Building a Minibinder for a TseB-like Domain, One Swap at a Time

Our target is the TseB-like domain of a cell wall elongation regulator from Dellaglioa, and its sequence, possibly one domain of the full protein, is: MVTAEKEAVTIAKKYANLDKESEFYRYNRDATYFTVAGTTKANKKIYVIVAQKGGKVKVLTQANGKSKNDILTYIWDKKSPSKILNIGLGIYNDVPAWEVSYLNKKKELSYETIQFSDGKVLKSVENI

The binder is an 88-residue minibinder, a bundle of three helices, and it starts out as: SEKEMKKEILKELKELKEELKKPFEEVKDYLKKMREKAEKKYDKNKNSPVAKFLAGQLKVLHYALNGGDISYDEIMDLADDAIEEASQ

Here is the predicted structure of the unmutated complex.
């Protein structure tokens, strides 16, 4: 995890114009992605999605979609979880997507894949 | 039929438990493929009695792939619980 974080930051600084990193996320569905949140020297807020295999890079402007906080707000407001387990940003069926996992009040597991661009729920497995 | 699907799920749960004894890097692609297949079955069978067996399978797969505040022993306990439920 720490080694993967350092590699992803290095790749993001070299290929995605990242200046200051602030957060690191892991996304693990069909493929694994590591995402660095941060800013460019021009203070533009970005997410840099780095594929585990091959190191391919996708750069997103945070303002062009749903932020981590937007997703967490949605989950707290609509799902009333007892605990958020994970949140990560990656590529799902060729589109940028968040995956969030959480426990409900009965401690049952849920996870959702949510499109970055507009917050559409792409996949949902609830209350398992 | 539901009986046949239950037997298939039980077989897959037993296979999953054995695969989880191996190093993660050796089995991660197997786990991802099983999760994808199980999610499709779950979506098609949400209203069936077999849904609970698929839910147990998906829970084990989620924690095996993502880790977190759960130990290896706890993941294996979840697998045993799912096997027991599917065996009844």

Let's look at the site first. Everything here, structures and outcomes alike, comes from a structure prediction model, and none of it has been tested at the bench. In the starting model, helices 2 and 3 of the binder face the target. Helix 2 brings mostly charge. The binder's Lys28 hydrogen-bonds to the target's Gln52, Asp29 pairs with Lys53, Glu39 pairs with Arg29, and Asp43 pairs with Lys123. Arg35 reaches the backbone of the target's Asn28. Helix 3 is greasier: Ala55 and Lys59 rest on the target's Ile128, while His62 and Tyr63 cover Leu109, with Tyr111 and Leu85 alongside. Just past that helix, the binder's Asp69 pairs with the target's Lys83. We make one swap per step, always on the template, meaning the best design so far.

The first step is Glu19Lys, on helix 1. Glu19 has no steady contact with the target. Glu19Lys and predicted binding to the target: no change. The template stays as it is. Lys19 makes no steady contact either, so reversing the charge here probably happens too far from the target to matter.

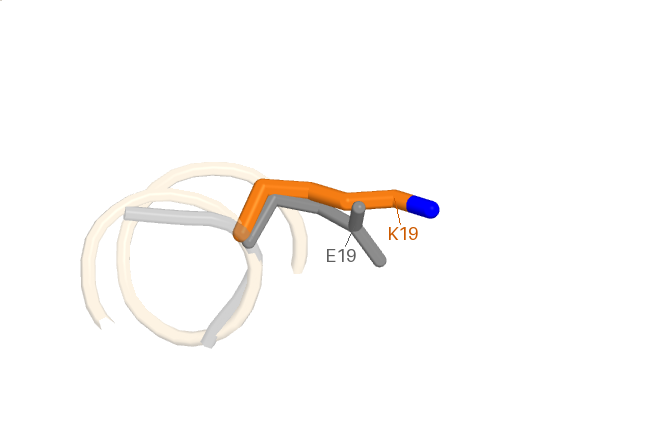
Glu19Lys on helix 1, with the old side chain in gray and the new one in orange; no target residue, which would be blue, is close enough to be drawn. Only one of the repeated predictions is pictured each time, with dashes for its possible hydrogen bonds; some don't hold up in repeat predictions, and the text doesn't count them.

Next, Lys46Gln, in the loop between helices 2 and 3. Lys46 only grazes the target's Ser124. What happens to predicted binding with Lys46Gln is that it stays put, and so does the template. Gln46 loses even that light touch. Nearby contacts around the target's Ile128 reshuffle, with Tyr42 picking it up as Lys59 lets go. A side chain that did little was probably little to lose.

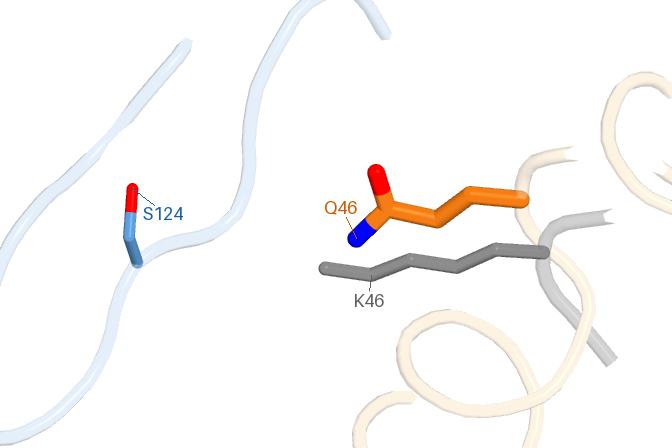
Lys46Gln in the loop, with the target's Ser124.

Now helix 2, and Glu39Met. Glu39 sits in the thick of things: a salt bridge with the target's Arg29, a hydrogen bond to Tyr111, and packing against Tyr111 and Lys123. Swap in Glu39Met and the binder ends up, in the model's estimate, a far weaker binder. The template is kept. The model doesn't settle on a placement for this variant, so there are no new contacts to read. The likely reason is that methionine has no charge to offer Arg29.

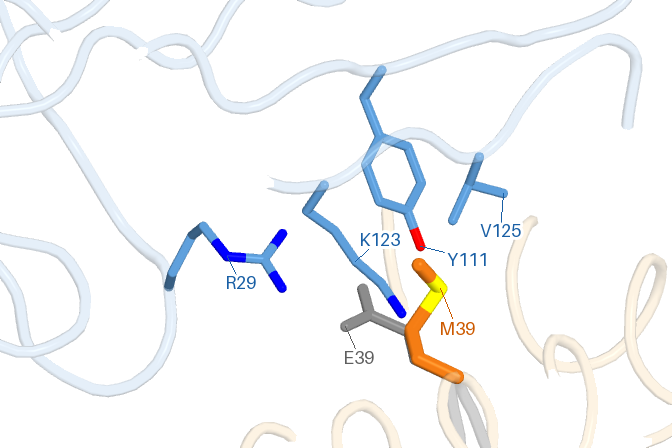
Glu39Met, laid onto the earlier design's pose, with the target's Arg29, Tyr111, Lys123 and Val125.

On to Asn66Pro, near the end of helix 3. Asn66 makes only slight contact with the target's Asn28. Asn66Pro and predicted binding: no real movement, and the template is unchanged. Pro66 now packs against Asn28 and hydrogen-bonds to it through its own backbone. Elsewhere, though, the salt bridges from Asp43 and Asp69 drop out of the model. Gains and losses may simply offset each other.

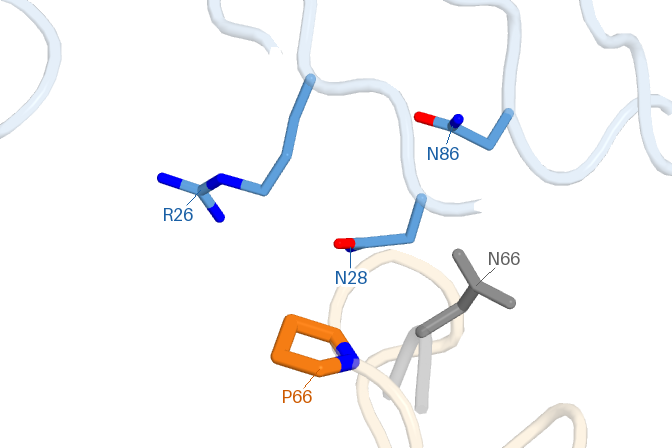
Asn66Pro on helix 3, with the target's Arg26, Asn28 and Asn86.

Back to helix 2 for Lys32Leu. Lys32 packs against the target's Arg29 and hydrogen-bonds to Thr32. What happens to predicted binding with Lys32Leu is that it goes up. This swap is carried forward, so the template now has Leu32. The leucine gives up the hydrogen bond and lies against the target's Asn28, Arg29 and Ala31. Removing a positive charge from beside Arg29 probably helps.

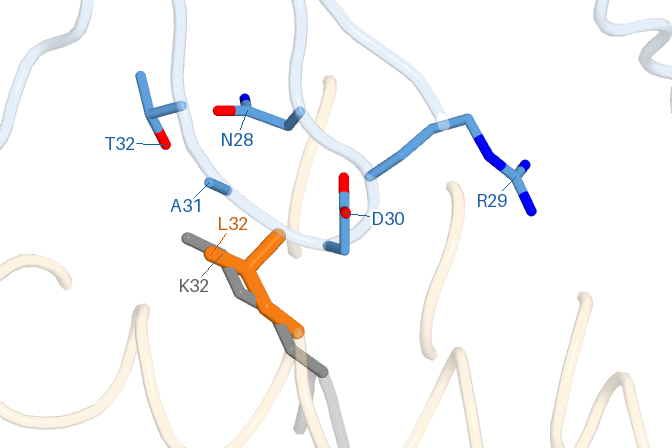
Lys32Leu on helix 2, with the target's Asn28, Arg29, Asp30, Ala31 and Thr32.

The next step is Tyr42Val, further along the same helix. Tyr42 lightly touches the target's Val125, Glu126 and Ile128. Swap in Tyr42Val and the binder ends up, by prediction, much weaker. The template keeps its tyrosine. Val42 has no steady contact with the target. Valine is smaller and has no aromatic ring, which may be the trouble, though contacts this light don't fully explain so large a drop.

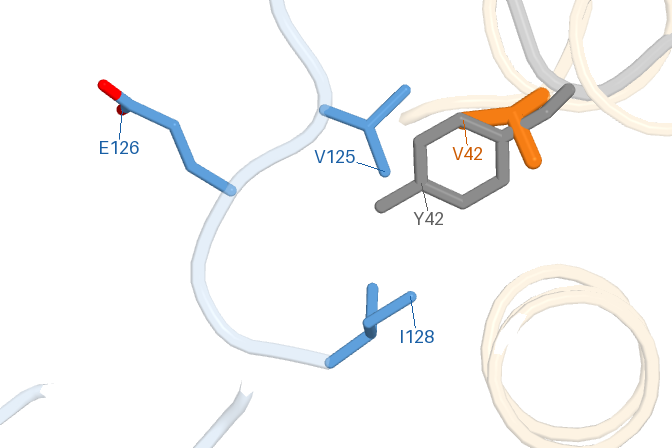
Tyr42Val on helix 2, with the target's Val125, Glu126 and Ile128.

Now Glu36Lys, again on helix 2. Glu36 forms a salt bridge with the target's Arg29, so this swap gives up an attractive pair. Glu36Lys and predicted binding to the target: upward. It joins Leu32 in the template. Lys36 packs against the target's Asp30, and the binder's Lys28 now packs on Thr32. A positive side chain beside an aspartate is a sensible match, and that is probably worth more here than the old pairing.

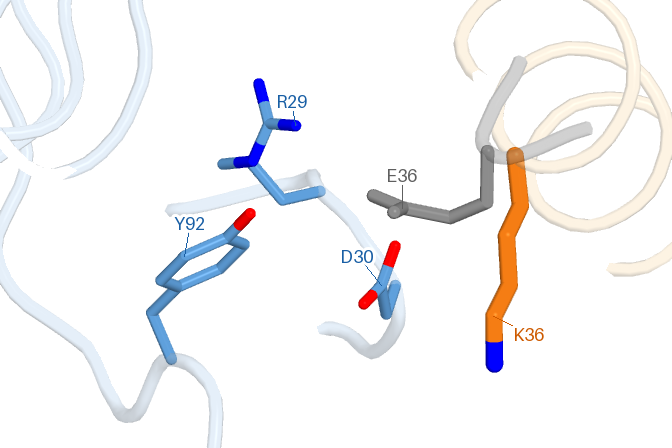
Glu36Lys on helix 2, with the target's Arg29, Asp30 and Tyr92.

We return to position 66 with Asn66His. In the current template, the backbone of Asn66 hydrogen-bonds to the target's Asn86. What happens to predicted binding with Asn66His is that it falls a long way, and the template keeps Asn66. His66 packs against Asn86, but the backbone hydrogen bond is gone. Losing it may be part of the cost; the proline tried earlier did have a backbone bond, to Asn28.

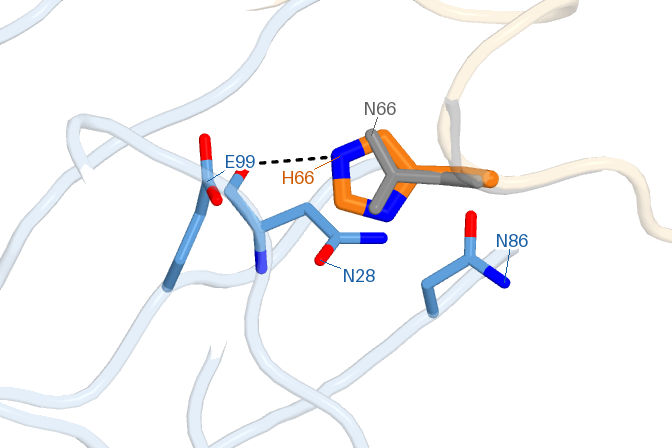
Asn66His on helix 3, with the target's Asn28, Asn86 and Glu99.

One residue back is Leu65Gly. The backbone of Leu65 hydrogen-bonds to the target's Asn28. Swap in Leu65Gly and the binder ends up, as modelled, far weaker. The template holds on to its leucine. The backbone of Gly65 still bonds to Asn28 and adds Arg26, so that contact isn't what fails. Lys28, over on helix 2, loses its contacts with the target's Thr32. Glycine has no side chain and tends to loosen a helix, which is a plausible cause.

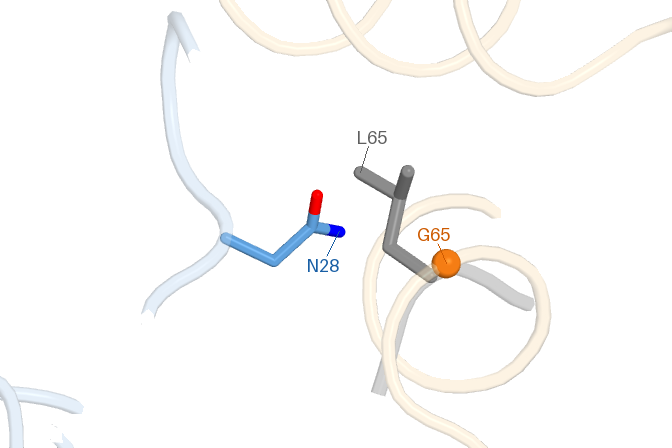
Leu65Gly on helix 3, with the target's Asn28.

At the other end of helix 3 comes Ala55Glu. Ala55 packs against the target's Ile128. Ala55Glu and predicted binding: about level, with the template left alone. Glu55 still packs on Ile128, although Lys28 and Glu39 each lose a packing contact on helix 2. The longer, charged side chain seems to be tolerated, perhaps because it keeps its hold on Ile128.

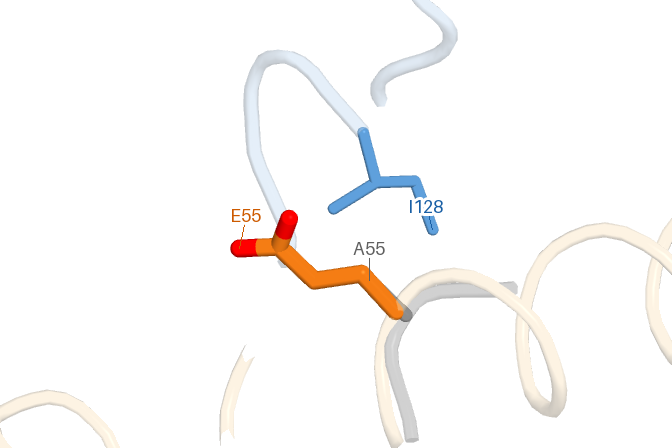
Ala55Glu on helix 3, with the target's Ile128.

Then Met5Glu, on helix 1. Met5 has no steady contact with the target. What happens to predicted binding with Met5Glu is that it hardly moves, and the template stays. Glu5 doesn't reach the target either, so as with Glu19, distance is the likely explanation.

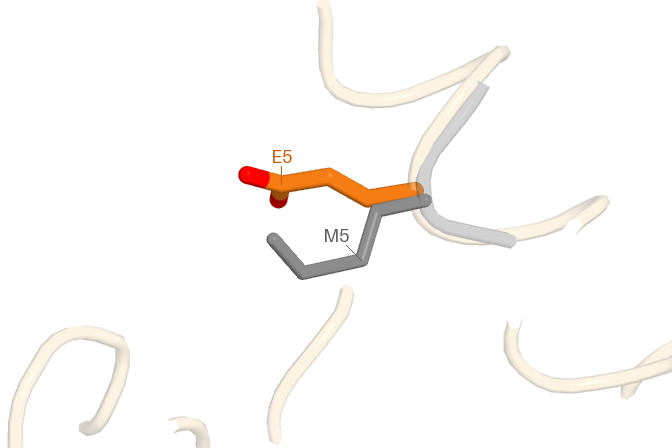
Met5Glu on helix 1, where no target residue is close enough to be drawn.

His62Phe takes us to the middle of helix 3. His62 packs against the target's Leu109 and Tyr111. Swap in His62Phe and the binder ends up, on the model's reckoning, a much weaker one. The template keeps the histidine. Here's the puzzle: Phe62 still packs on both residues and adds Ser101. More contact, poorer prediction. Phenylalanine can't hydrogen-bond through its side chain as histidine can, which may count here, but the contacts alone don't settle it.

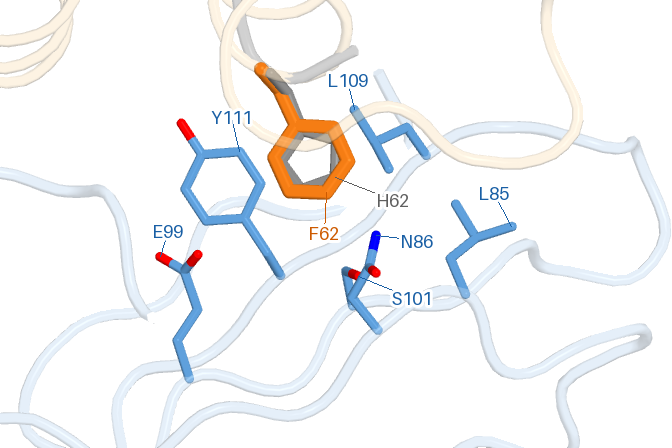
His62Phe on helix 3, with the target's Leu85, Asn86, Glu99, Ser101, Leu109 and Tyr111.

Position 55 again, now with Ala55Asp. As before, Ala55 rests on the target's Ile128. Ala55Asp and predicted binding to the target: sharply downward. The template keeps alanine. Asp55 still packs on Ile128, just as the glutamate did, and it carries the same charge, so neither fact explains the drop. Aspartate is generally less at home within a helix than glutamate or alanine, and that may be the difference.

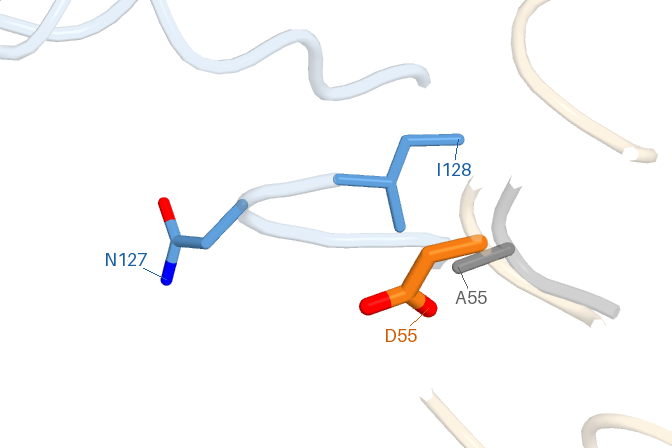
Ala55Asp on helix 3, with the target's Asn127 and Ile128.

Lys28Phe comes next, at the start of helix 2. In the template, Lys28 hydrogen-bonds to the target's Thr32 and packs against it. What happens to predicted binding with Lys28Phe is that it goes down, and the template is unchanged. Phe28 packs on Asn28 of the target instead. An aromatic ring can't replace the lysine's hydrogen bond, and this stretch of the target is largely polar.

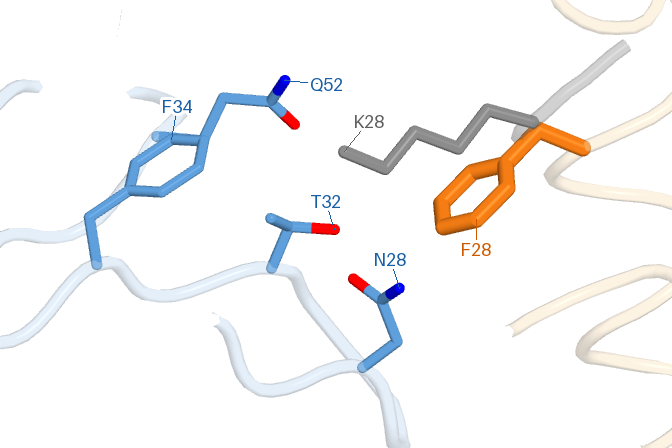
Lys28Phe on helix 2, with the target's Asn28, Thr32, Phe34 and Gln52.

Now Lys59Ala, on helix 3. The side chain of Lys59 hydrogen-bonds to the backbone of the target's Ile128 and packs on the same residue. Swap in Lys59Ala and the binder ends up, by prediction, far weaker. Lys59 remains in the template. The model finds no placement it trusts for the variant. Alanine is too short and too plain to make that hydrogen bond, which probably accounts for much of the loss.

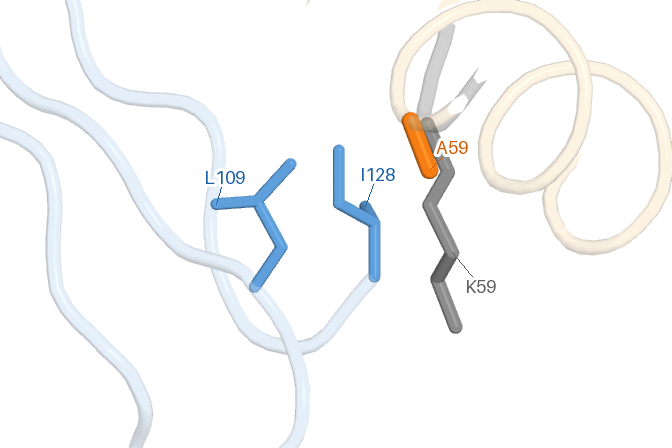
Lys59Ala on helix 3, with the target's Leu109 and Ile128.

Arg35Ala trims a busy residue on helix 2. Arg35 hydrogen-bonds to the backbone of the target's Asn28, forms a salt bridge with Glu99 and packs on Arg29, despite the like charge there. Arg35Ala and predicted binding: steeply downward, so the template keeps Arg35. Again the model offers no reliable pose. Alanine can supply neither the charge nor the hydrogen bond, and that is the likely reason.

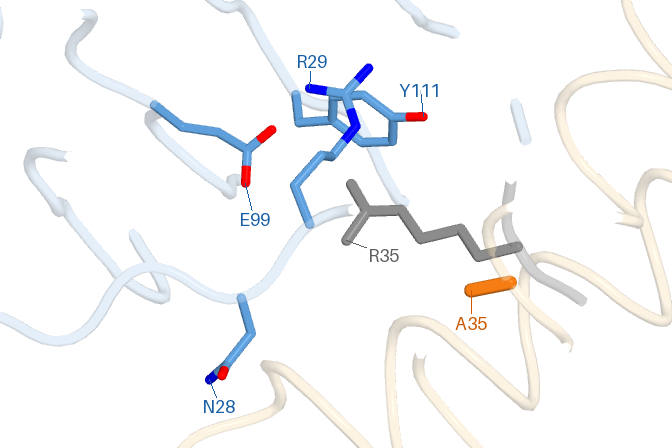
Arg35Ala on helix 2, with the target's Asn28, Arg29, Glu99 and Tyr111.

Glu39Lys brings us back to position 39. Glu39 still pairs with the target's Arg29, hydrogen-bonds to Tyr111, and packs on Lys123 and Val125. What happens to predicted binding with Glu39Lys is that it drops heavily, and the template stays put. No dependable pose emerges here either. Lysine would put a positive charge beside Arg29 and Lys123. Methionine, which is neutral, also fell far at this position, so losing the negative charge may be enough to do the damage.

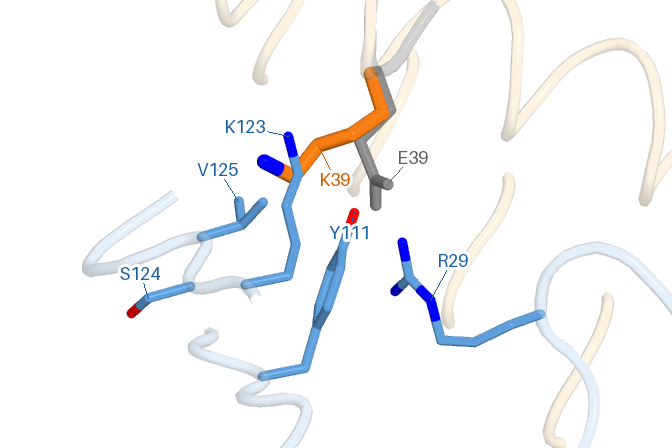
Glu39Lys, laid onto the earlier design's pose, with the target's Arg29, Tyr111, Lys123, Ser124 and Val125.

On helix 3, we try Tyr63Ile. Tyr63 packs against the target's Leu85. Swap in Tyr63Ile and the binder ends up, in the model's view, much stronger. The swap is carried forward, alongside Leu32 and Lys36. Ile63 packs on Leu109 instead. Across on helix 2, both Arg35 and Lys36 now form salt bridges with the target's Asp30. A compact greasy side chain probably suits this leucine-lined patch better than a tyrosine, though the shifts on helix 2 may share the credit.

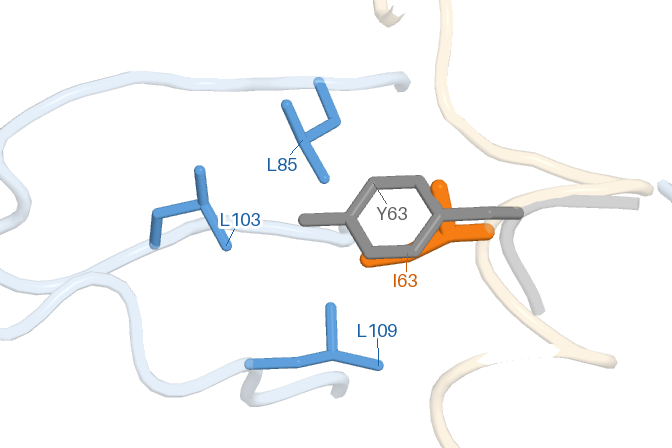
Tyr63Ile on helix 3, with the target's Leu85, Leu103 and Leu109.

Then Lys36Arg. Lys36 packs on the target's Asp30 and forms a salt bridge with it. Lys36Arg and predicted binding to the target: no clear change. The template keeps lysine. Arg36 still packs on Asp30, though the salt bridge is no longer seen. Both side chains are positive, which may be why the exchange costs so little.

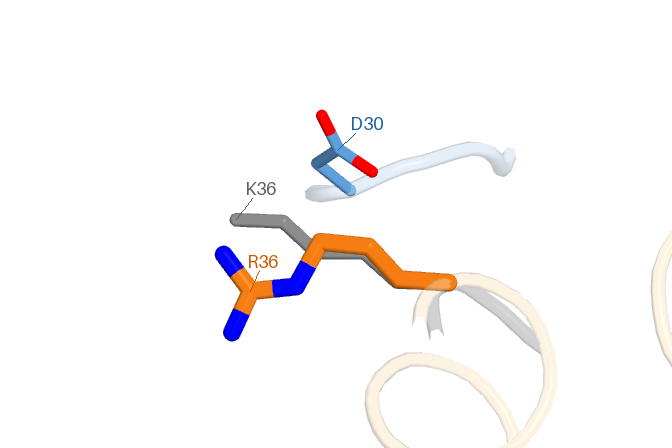
Lys36Arg on helix 2, with the target's Asp30.

That was the last step. The best design is the template as it now stands, the starting binder with Lys32Leu/Glu36Lys/Tyr63Ile, and it is predicted to bind far better than the start. Its sequence is: SEKEMKKEILKELKELKEELKKPFEEVKDYLLKMRKKAEKKYDKNKNSPVAKFLAGQLKVLHIALNGGDISYDEIMDLADDAIEEASQ

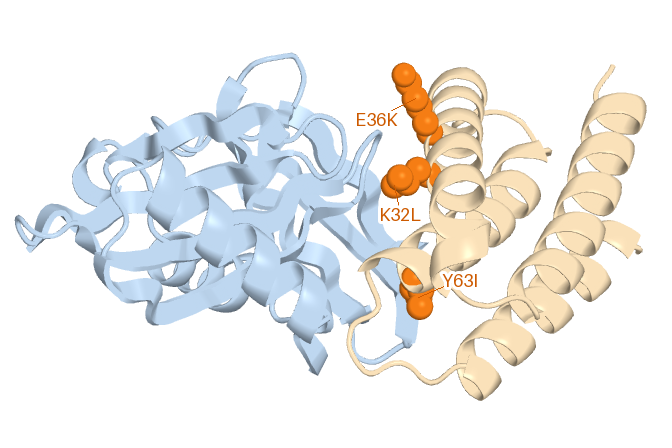
The whole final complex, with the target in pale blue, the binder in pale orange, and the side chains that differ from the start shown as orange spheres.

So what does this target want from a binder, as far as the predictions go? Along helix 2, they favor charges matched to the target's own. Position 39 should be negative, facing Arg29 and Lys123; neither methionine nor lysine would do. Position 36 does well with a positive side chain near Asp30, and lysine and arginine come out about even. Arg35 looks hard to replace, at least with alanine. Position 28 prefers lysine to phenylalanine beside Thr32, while position 32 prefers leucine to lysine near Arg29. Tyr42 is worth keeping over valine, even if its contacts don't quite say why.

Along helix 3, the predictions favor isoleucine at 63, over Leu109, and a lysine at 59 that can reach the backbone of Ile128. His62 is better left alone than turned into phenylalanine, and Leu65 better than glycine. Position 55 accepts alanine or glutamate but not aspartate; position 66 accepts asparagine or proline but not histidine. Positions 5, 19 and 46 have little or no contact with the target, and the swaps tried there made no real difference.

What to avoid, then, is losing the negative charge at 39, cutting Arg35 or Lys59 back to alanine, and assuming that more contact means better binding. His62Phe gained a contact and still fell far in the predictions.